Designing a minibinder for a Streptomyces HxlR-family regulator

This site posed a problem of mixed chemistry: a largely helical surface where alanines, leucines and other nonpolar residues lay among threonines and charges of both signs. A binder had to cover the nonpolar parts without stranding polar groups. The target was an HxlR-family transcriptional regulator from Streptomyces, and the binder was an 88-residue helical protein.

Target sequence: MLLAHGQAAVHRQDLETLDLVGDKWSMLVIGALAVGDARCSDLDTTIPAISRRMLTLTLKRLQRSGLVDRTAYAEVPPRVEYSLTGLGASLLSAIEPLAAWSAEQRTEIRRHQDAYDMSATRST

Starting binder: MSEEEQEERELAYLALYILAAKAIQNPEDIDKFEKLLKEFLEDGDDPVVKELAELHREFREVIPKDPEEAKRVVFRIMRAVRRYIRRQ

The predicted pose of the binder on its target:
Amino acid sequence: MLLAHGQAAVHRQDLETLDLVGDKWSMLVIGALAVGDARCSDLDTTIPAISRRMLTLTLKRLQRSGLVDRTAYAEVPPRVEYSLTGLGASLLSAIEPLAAWSAEQRTEIRRHQDAYDMSATRST
Amino acid sequence: MSEEEQEERELAYLALYILAAKAIQNPEDIDKFEKLLKEFLEDGDDPVVKELAELHREFREVIPKDPEEAKRVVFRIMRAVRRYIRRQ
Repeated sequence: MLLAHGQAAVHRQDLETLDLVGDKWSMLVIGALAVGDARCSDLDTTIPAISRRMLTLTLKRLQRSGLVDRTAYAEVPPRVEYSLTGLGASLLSAIEPLAAWSAEQRTEIRRHQDAYDMSATRST
Repeated sequence: MSEEEQEERELAYLALYILAAKAIQNPEDIDKFEKLLKEFLEDGDDPVVKELAELHREFREVIPKDPEEAKRVVFRIMRAVRRYIRRQ
């Protein structure tokens, strides 16, 4: 009973964390904000295939989780920027080795995929 | 473009952002970003490839001198890569 409650709580938190890491939009927004603070319009122009609605929902999700901050500057008209928090930066640090590995191995992985695809085409 | 090929490009796009951020923080890490960027762009005749080559030179020039401008150059690079992906 006690382990089931503890495992259920950890399992739910793990699912939410894995959902975040597995969510392409969340990770792309985090990646872009790791480069620098950005307005919604900047993010919209640099993330492939994201709709403004999806971007807004993604930013709210990240803000709710404490990974992103929203700052409104007192200007005319007001300027709103998003920034990566310390918690967001720590998440990015956790995935950075995977990104580096992917970049380093991309050519070799592509070569294997091409060889497989050529073999499958010939056998037809 | 196959669905599998599109997914691979999107993952490479994420890695490109992360490596760019790393390079801004530690300019000695720029080689990893450059390697991935170059592999992403294989067709020298595409006008976007010419634009990216110019932006890449600007990035290398700016990154040791002006980190804030380097950030803006990265966003320009990523917008150009996005246009390239959409046209493929």

All structures and binding outcomes here were computed, and none came from an experiment. Every mutation was made in the binder, and each candidate was built on and compared with the current lead, initially the starting design.

1. The first candidate had tyrosine in place of Leu36, which touched target Ala103, and arginine in place of Phe75, which covered target Ala32, Val35, Gly36 and Thr46. Predicted binding was weaker. No reliable bound arrangement emerged, and neither mutation could be singled out.

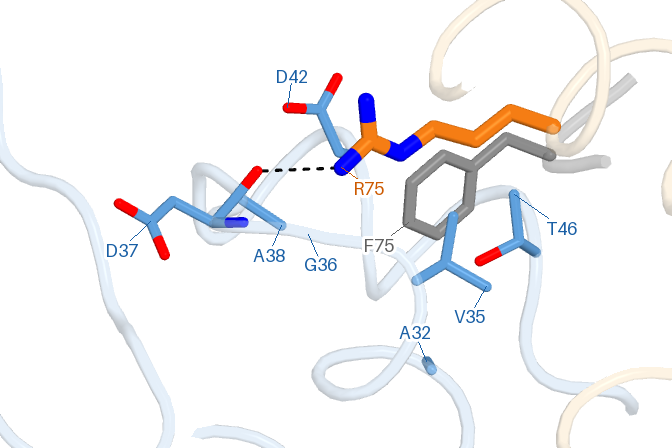
Arginine in place of Phe75 near target Ala32, Val35 and Thr46, with the old side chain gray, the new one orange and target residues blue. Each close-up shows one of several predicted models, with close polar atoms joined by dashes; the discussion ignores those that don't recur across predictions.

2. Histidine went in place of Glu5, asparagine in place of Glu8, aspartate in place of Phe40 and alanine in place of Val74. Glu5 had grazed target Arg110 and Glu8 formed a salt bridge with it; Val74 touched target Val35, while Phe40 had no stable contact. The candidate ranked far worse. Its placement was uncertain, though losing both an ion pair and nonpolar bulk may have contributed.

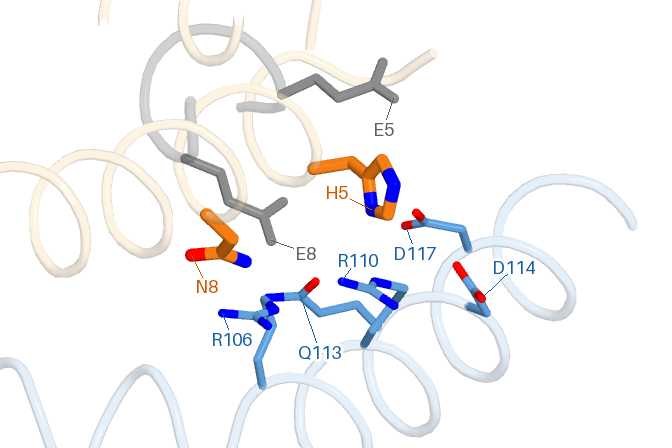
Asparagine in place of Glu8 and histidine in place of Glu5, near target Arg110 and Gln113.

3. Next came leucine in place of Glu8, valine in place of Ala12, serine in place of Glu39 and arginine in place of His56. Besides Glu8's salt bridge, the old contacts were Ala12 against target Arg106 and Glu39 lightly against target Ala103, Arg106 and Thr107; His56 had none. The modelled interaction got stronger, making this the current lead. Leu8 lay against target Ser102, Arg106 and Ile109, Val12 added Ala103, and Ser39 made a backbone hydrogen bond with Arg106. Broader nonpolar coverage plausibly helped, though no mutation was isolated.

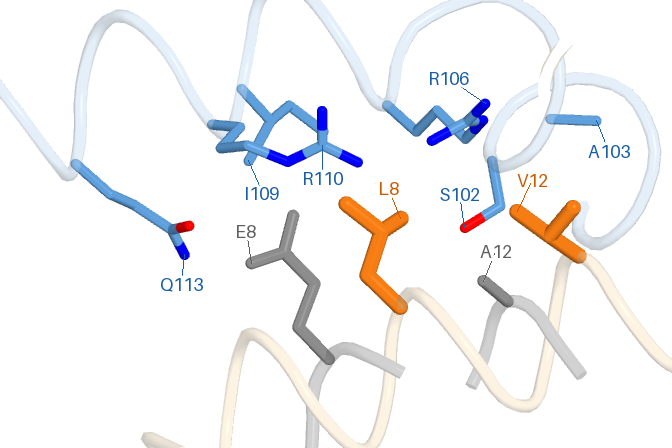
Leucine in place of Glu8 and valine in place of Ala12, near target Ser102, Ala103, Arg106 and Ile109.

4. This candidate had glutamine in place of Glu5, alanine in place of Tyr17, glutamate in place of Ser39 and alanine in place of Glu61. Tyr17 had covered target Gly31, Ala32 and Val35 and hydrogen-bonded to Thr46. Glu5 grazed the target, Ser39 bonded to its Arg106, and Glu61 made no contact. Predicted binding was essentially unchanged, so the current lead stayed. Ala17 touched only target Gly31, but Gln5's new bond to target Asp114 and extra packing by binder Phe75 may have compensated.

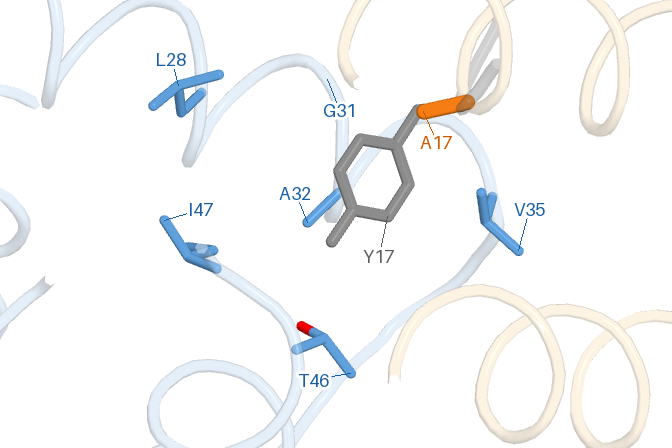
Alanine in place of Tyr17, near target Gly31, Ala32, Val35 and Thr46.

5. Threonine was tried in place of Phe75, whose ring now rested on target Ala32, Ala38 and Thr46. The modelled interaction weakened. Thr75 only skimmed Thr46, suggesting that it was too short to cover this patch.

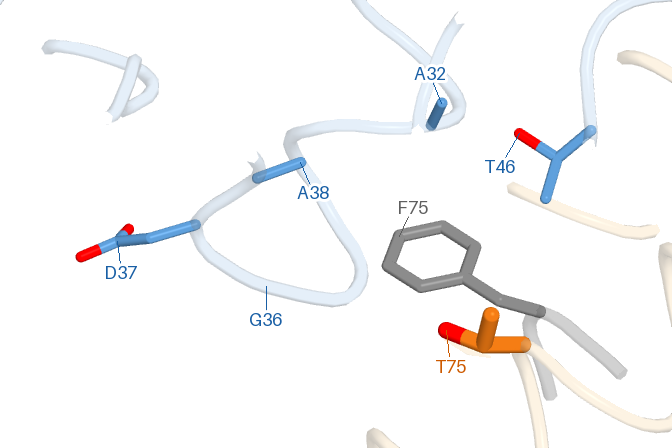
Threonine in place of Phe75, near target Ala32, Ala38 and Thr46.

6. Isoleucine in place of Leu8, which touched target Ser102, Arg106 and Ile109, was paired with glutamate in place of Phe75, on that same patch. Predicted binding was much weaker, with no dependable placement. An acid near target Asp37 and Asp42 was a plausible liability, but isoleucine's different branching could also have mattered.

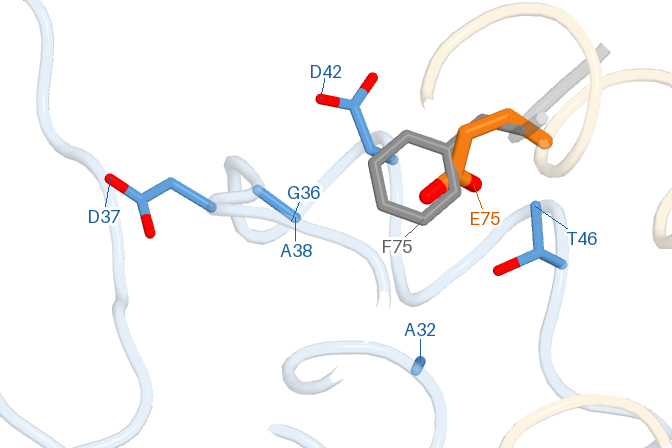
Glutamate in place of Phe75, near target Asp37, Asp42 and Thr46.

7. Leucine went in place of Arg82, which hydrogen-bonded to the backbone of target Asp44 and Thr45 and touched Pro48. This ranked better and became the current lead. Leu82 sat against target Thr46 and Pro48, where compact nonpolar packing apparently outweighed the lost bonds.

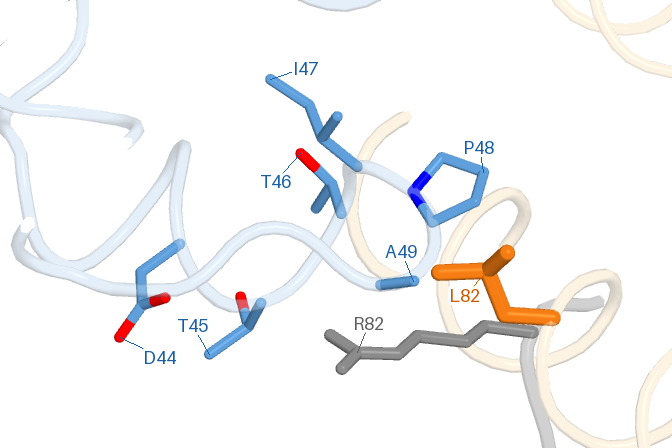
Leucine in place of Arg82, near target Thr46 and Pro48.

8. Proline in place of Glu4 came with methionine in place of Glu42; the glutamates had brushed target Gln113 and Arg106, respectively. The ranking hardly moved, and neither mutation was kept. Neither new residue held a contact, consistent with peripheral positions.

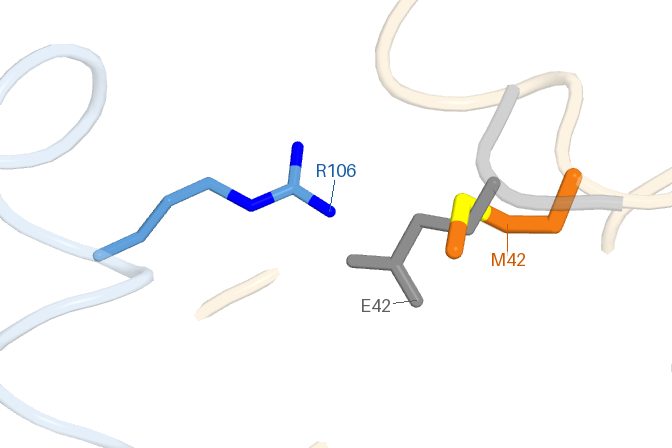
Methionine in place of Glu42, near target Arg106.

9. Methionine was put in place of Leu11, which touched target Leu98 and Ser102, and glutamate in place of Arg57, which had no lasting contact. Predicted binding strengthened, and both were carried forward. Met11 also reached target Ala99, perhaps through its longer, flexible chain, although an indirect effect of Glu57 remained possible.

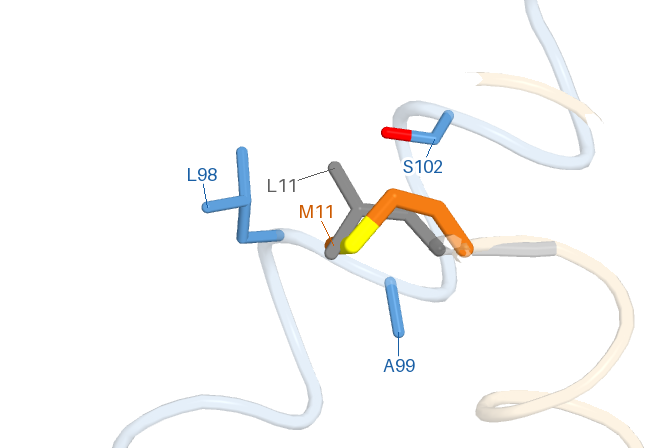
Methionine in place of Leu11, near target Leu98, Ala99 and Ser102.

10. This candidate had tyrosine in place of Glu4, still grazing target Gln113, and lysine in place of Ile18, which lay against target Leu92 and Glu96. It ranked far worse. Tyr4 found no partner, while Lys18 touched target Leu92, Ser93 and Glu96 without forming a salt bridge. The binder shifted and lost its Glu10 bridge to target Lys24, possibly because charge suited this packing position poorly.

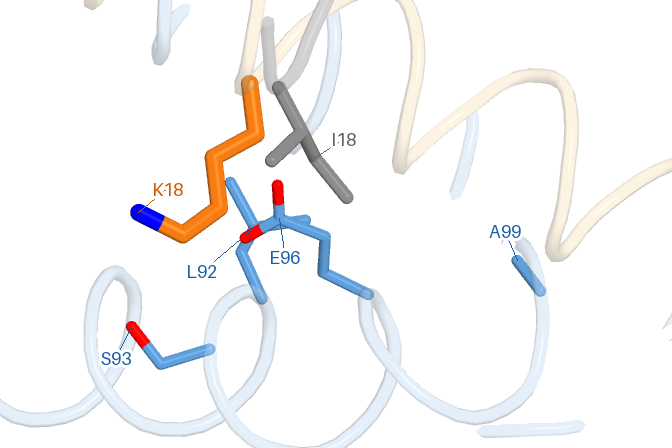
Lysine in place of Ile18, near target Leu92, Ser93 and Glu96.

11. Glutamine went in place of Leu8, Glu10, Glu42 and Arg79. Leu8 had touched target Ser102 and Arg106, the glutamates formed salt bridges with target Lys24 and Arg106, and Arg79 contacted target Thr45 and Thr46. The modelled interaction got weaker. Gln79 preserved its contacts, but Gln8 traded packing for a hydrogen bond to target Gln113 and both bridges disappeared. Any of these losses could have mattered.

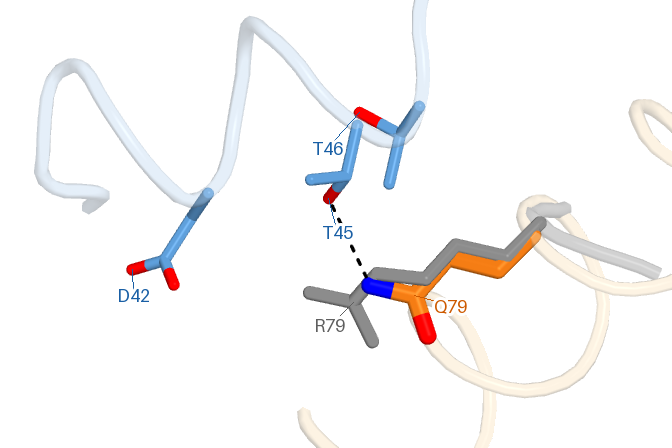
Glutamine in place of Arg79, near target Thr45 and Thr46.

12. Aspartate was tried in place of Arg86, which had no persistent target contact. Predicted binding stayed about level, and the current lead stood. Asp86 made no contact either, probably explaining why the charge reversal was tolerated.

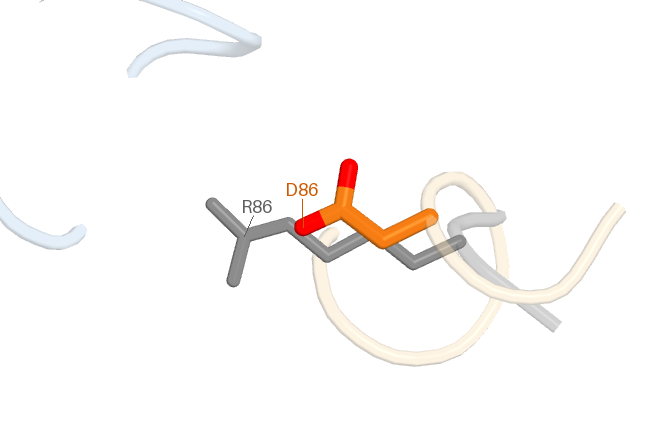
Aspartate in place of Arg86, with no target residue close enough to draw.

13. Tyrosine alone went in place of Leu36, which touched target Ala103. The modelled interaction became much weaker. Tyr36 still met Ala103, but binder Leu8 lost target Arg106, and binder Met11 lost target Leu98 and Ala99. In this background, the larger ring seemed to unseat the first helix.

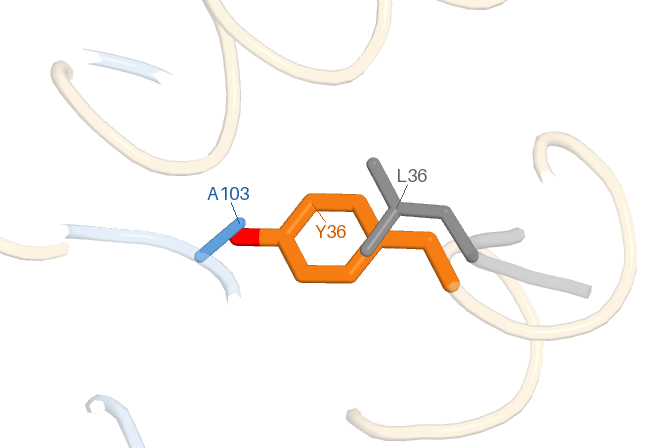
Tyrosine in place of Leu36, near target Ala103.

14. Glutamate in place of Leu19 was combined with aspartate in place of Arg86; neither old residue kept a target contact. The candidate ranked better and became the current lead. Asp86 alone had been neutral, pointing to Glu19 or the combination. The contacts offered no explanation: Glu19 sat near the like-charged target Glu96, and binder Leu36 loosened from target Ala103.

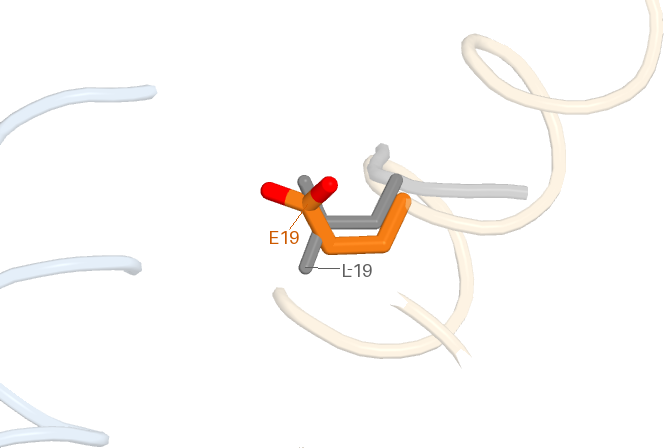
Glutamate in place of Leu19, with no target residue close enough to draw.

15. Glutamine went in place of Val12, which touched target Ala103 and Arg106, and tyrosine in place of Leu14, which touched target Met27, Leu28 and Ala99. Predicted binding was far weaker. Gln12 bonded to the backbone of target Ser102 and Tyr14 met target Met27 and Ile95, but binder Glu10 lost its salt bridge. The larger side chains may have fitted poorly.

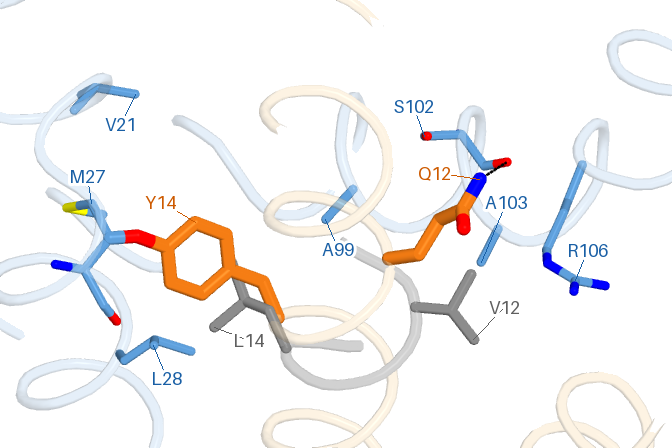
Tyrosine in place of Leu14 and glutamine in place of Val12, near target Met27, Ala99 and Ser102.

16. This candidate had phenylalanine in place of Tyr13, tyrosine in place of Lys22, valine in place of Ile24 and leucine in place of Phe40. Tyr13 had touched target Pro48 and bonded to Thr46's backbone, Lys22 paired with target Glu96, and the others were marginal. It ranked worse. Phe13 retained only Pro48 and Tyr22 could not form the salt bridge, so lost polar contacts were one possible cause.

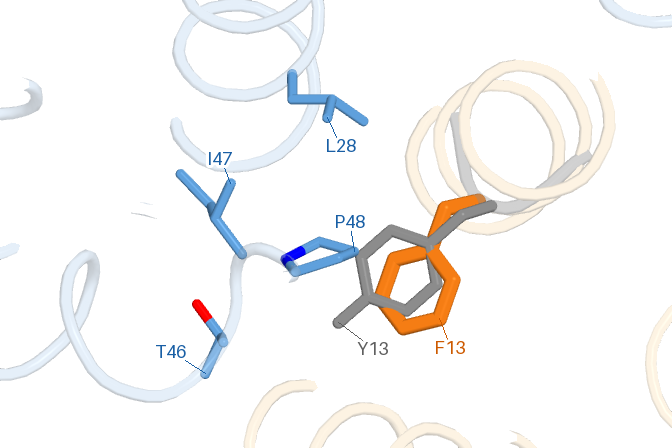
Phenylalanine in place of Tyr13, near target Thr46 and Pro48.

17. Arginine alone was put in place of Phe75, still resting on target Ala32, Ala38 and Thr46. The modelled interaction weakened. Arg75 gained a salt bridge to target Asp42 and a hydrogen bond to Asp37's backbone but left Ala32, suggesting that polar contacts could not replace the ring.

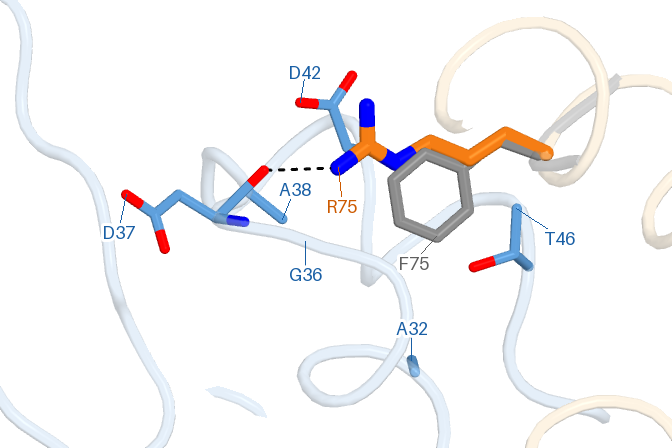
Arginine in place of Phe75, near target Ala32, Asp37 and Asp42.

18. Alanine in place of Tyr13, which contacted target Thr46 and Pro48, came with tyrosine in place of Leu36, now only grazing target Ala103. Predicted binding was stronger, and both were kept. Ala13 made no stable contact, but Tyr36 lay against target Ala103 and Glu104 and hydrogen-bonded to Glu104, while binder Tyr17 reached target Leu28. Removing one ring may have let the binder settle around the other, although Glu19 and Asp86 had also arrived since candidate 13.

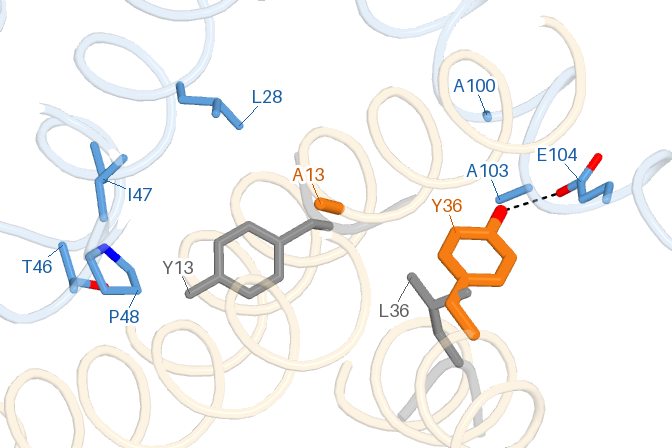
Alanine in place of Tyr13 and tyrosine in place of Leu36, near target Thr46, Pro48, Ala103 and Glu104.

Candidate 18 was the best overall, ranking far better than the start, with a confidently predicted interface.

Final binder: MSEEEQELREMVALALYIEAAKAIQNPEDIDKFEKYLKSFLEDGDDPVVKELAELREEFREVIPKDPEEAKRVVFRIMRAVLRYIDRQ

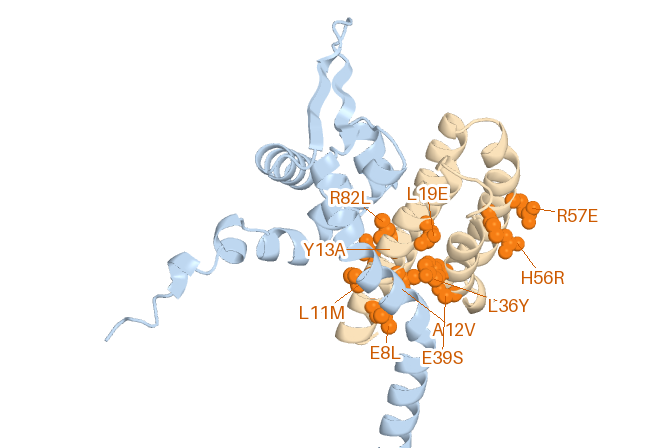
The final complex, with the target pale blue, the binder pale orange and side chains that differ from the start as orange spheres.

The predictions favored nonpolar side chains along the binder's first helix: Leu8, Met11, Val12, Leu14 and Ile18 covered the target stretch from Leu92 to Ile109, with Leu14 also on Met27. On the fourth helix, they favored phenylalanine at 75 over target Ala32 and Thr46, and leucine at 82 beside target Pro48. These two positions had the clearest support from single mutations.

Binder Glu10 and Lys22 supplied salt bridges to target Lys24 and Glu96, and candidates that lost either ranked worse, though always with other changes. Binder Tyr17 made extensive contacts yet was replaceable in one combination. Tyrosine at 36 was favored only in a later background that included alanine at 13.

The predictions argued against small or charged residues at 75 and, less directly, against charge at 18, polar residues at 8 and 12, and extra bulk at 14. A new hydrogen bond or salt bridge generally did not make up for lost nonpolar packing.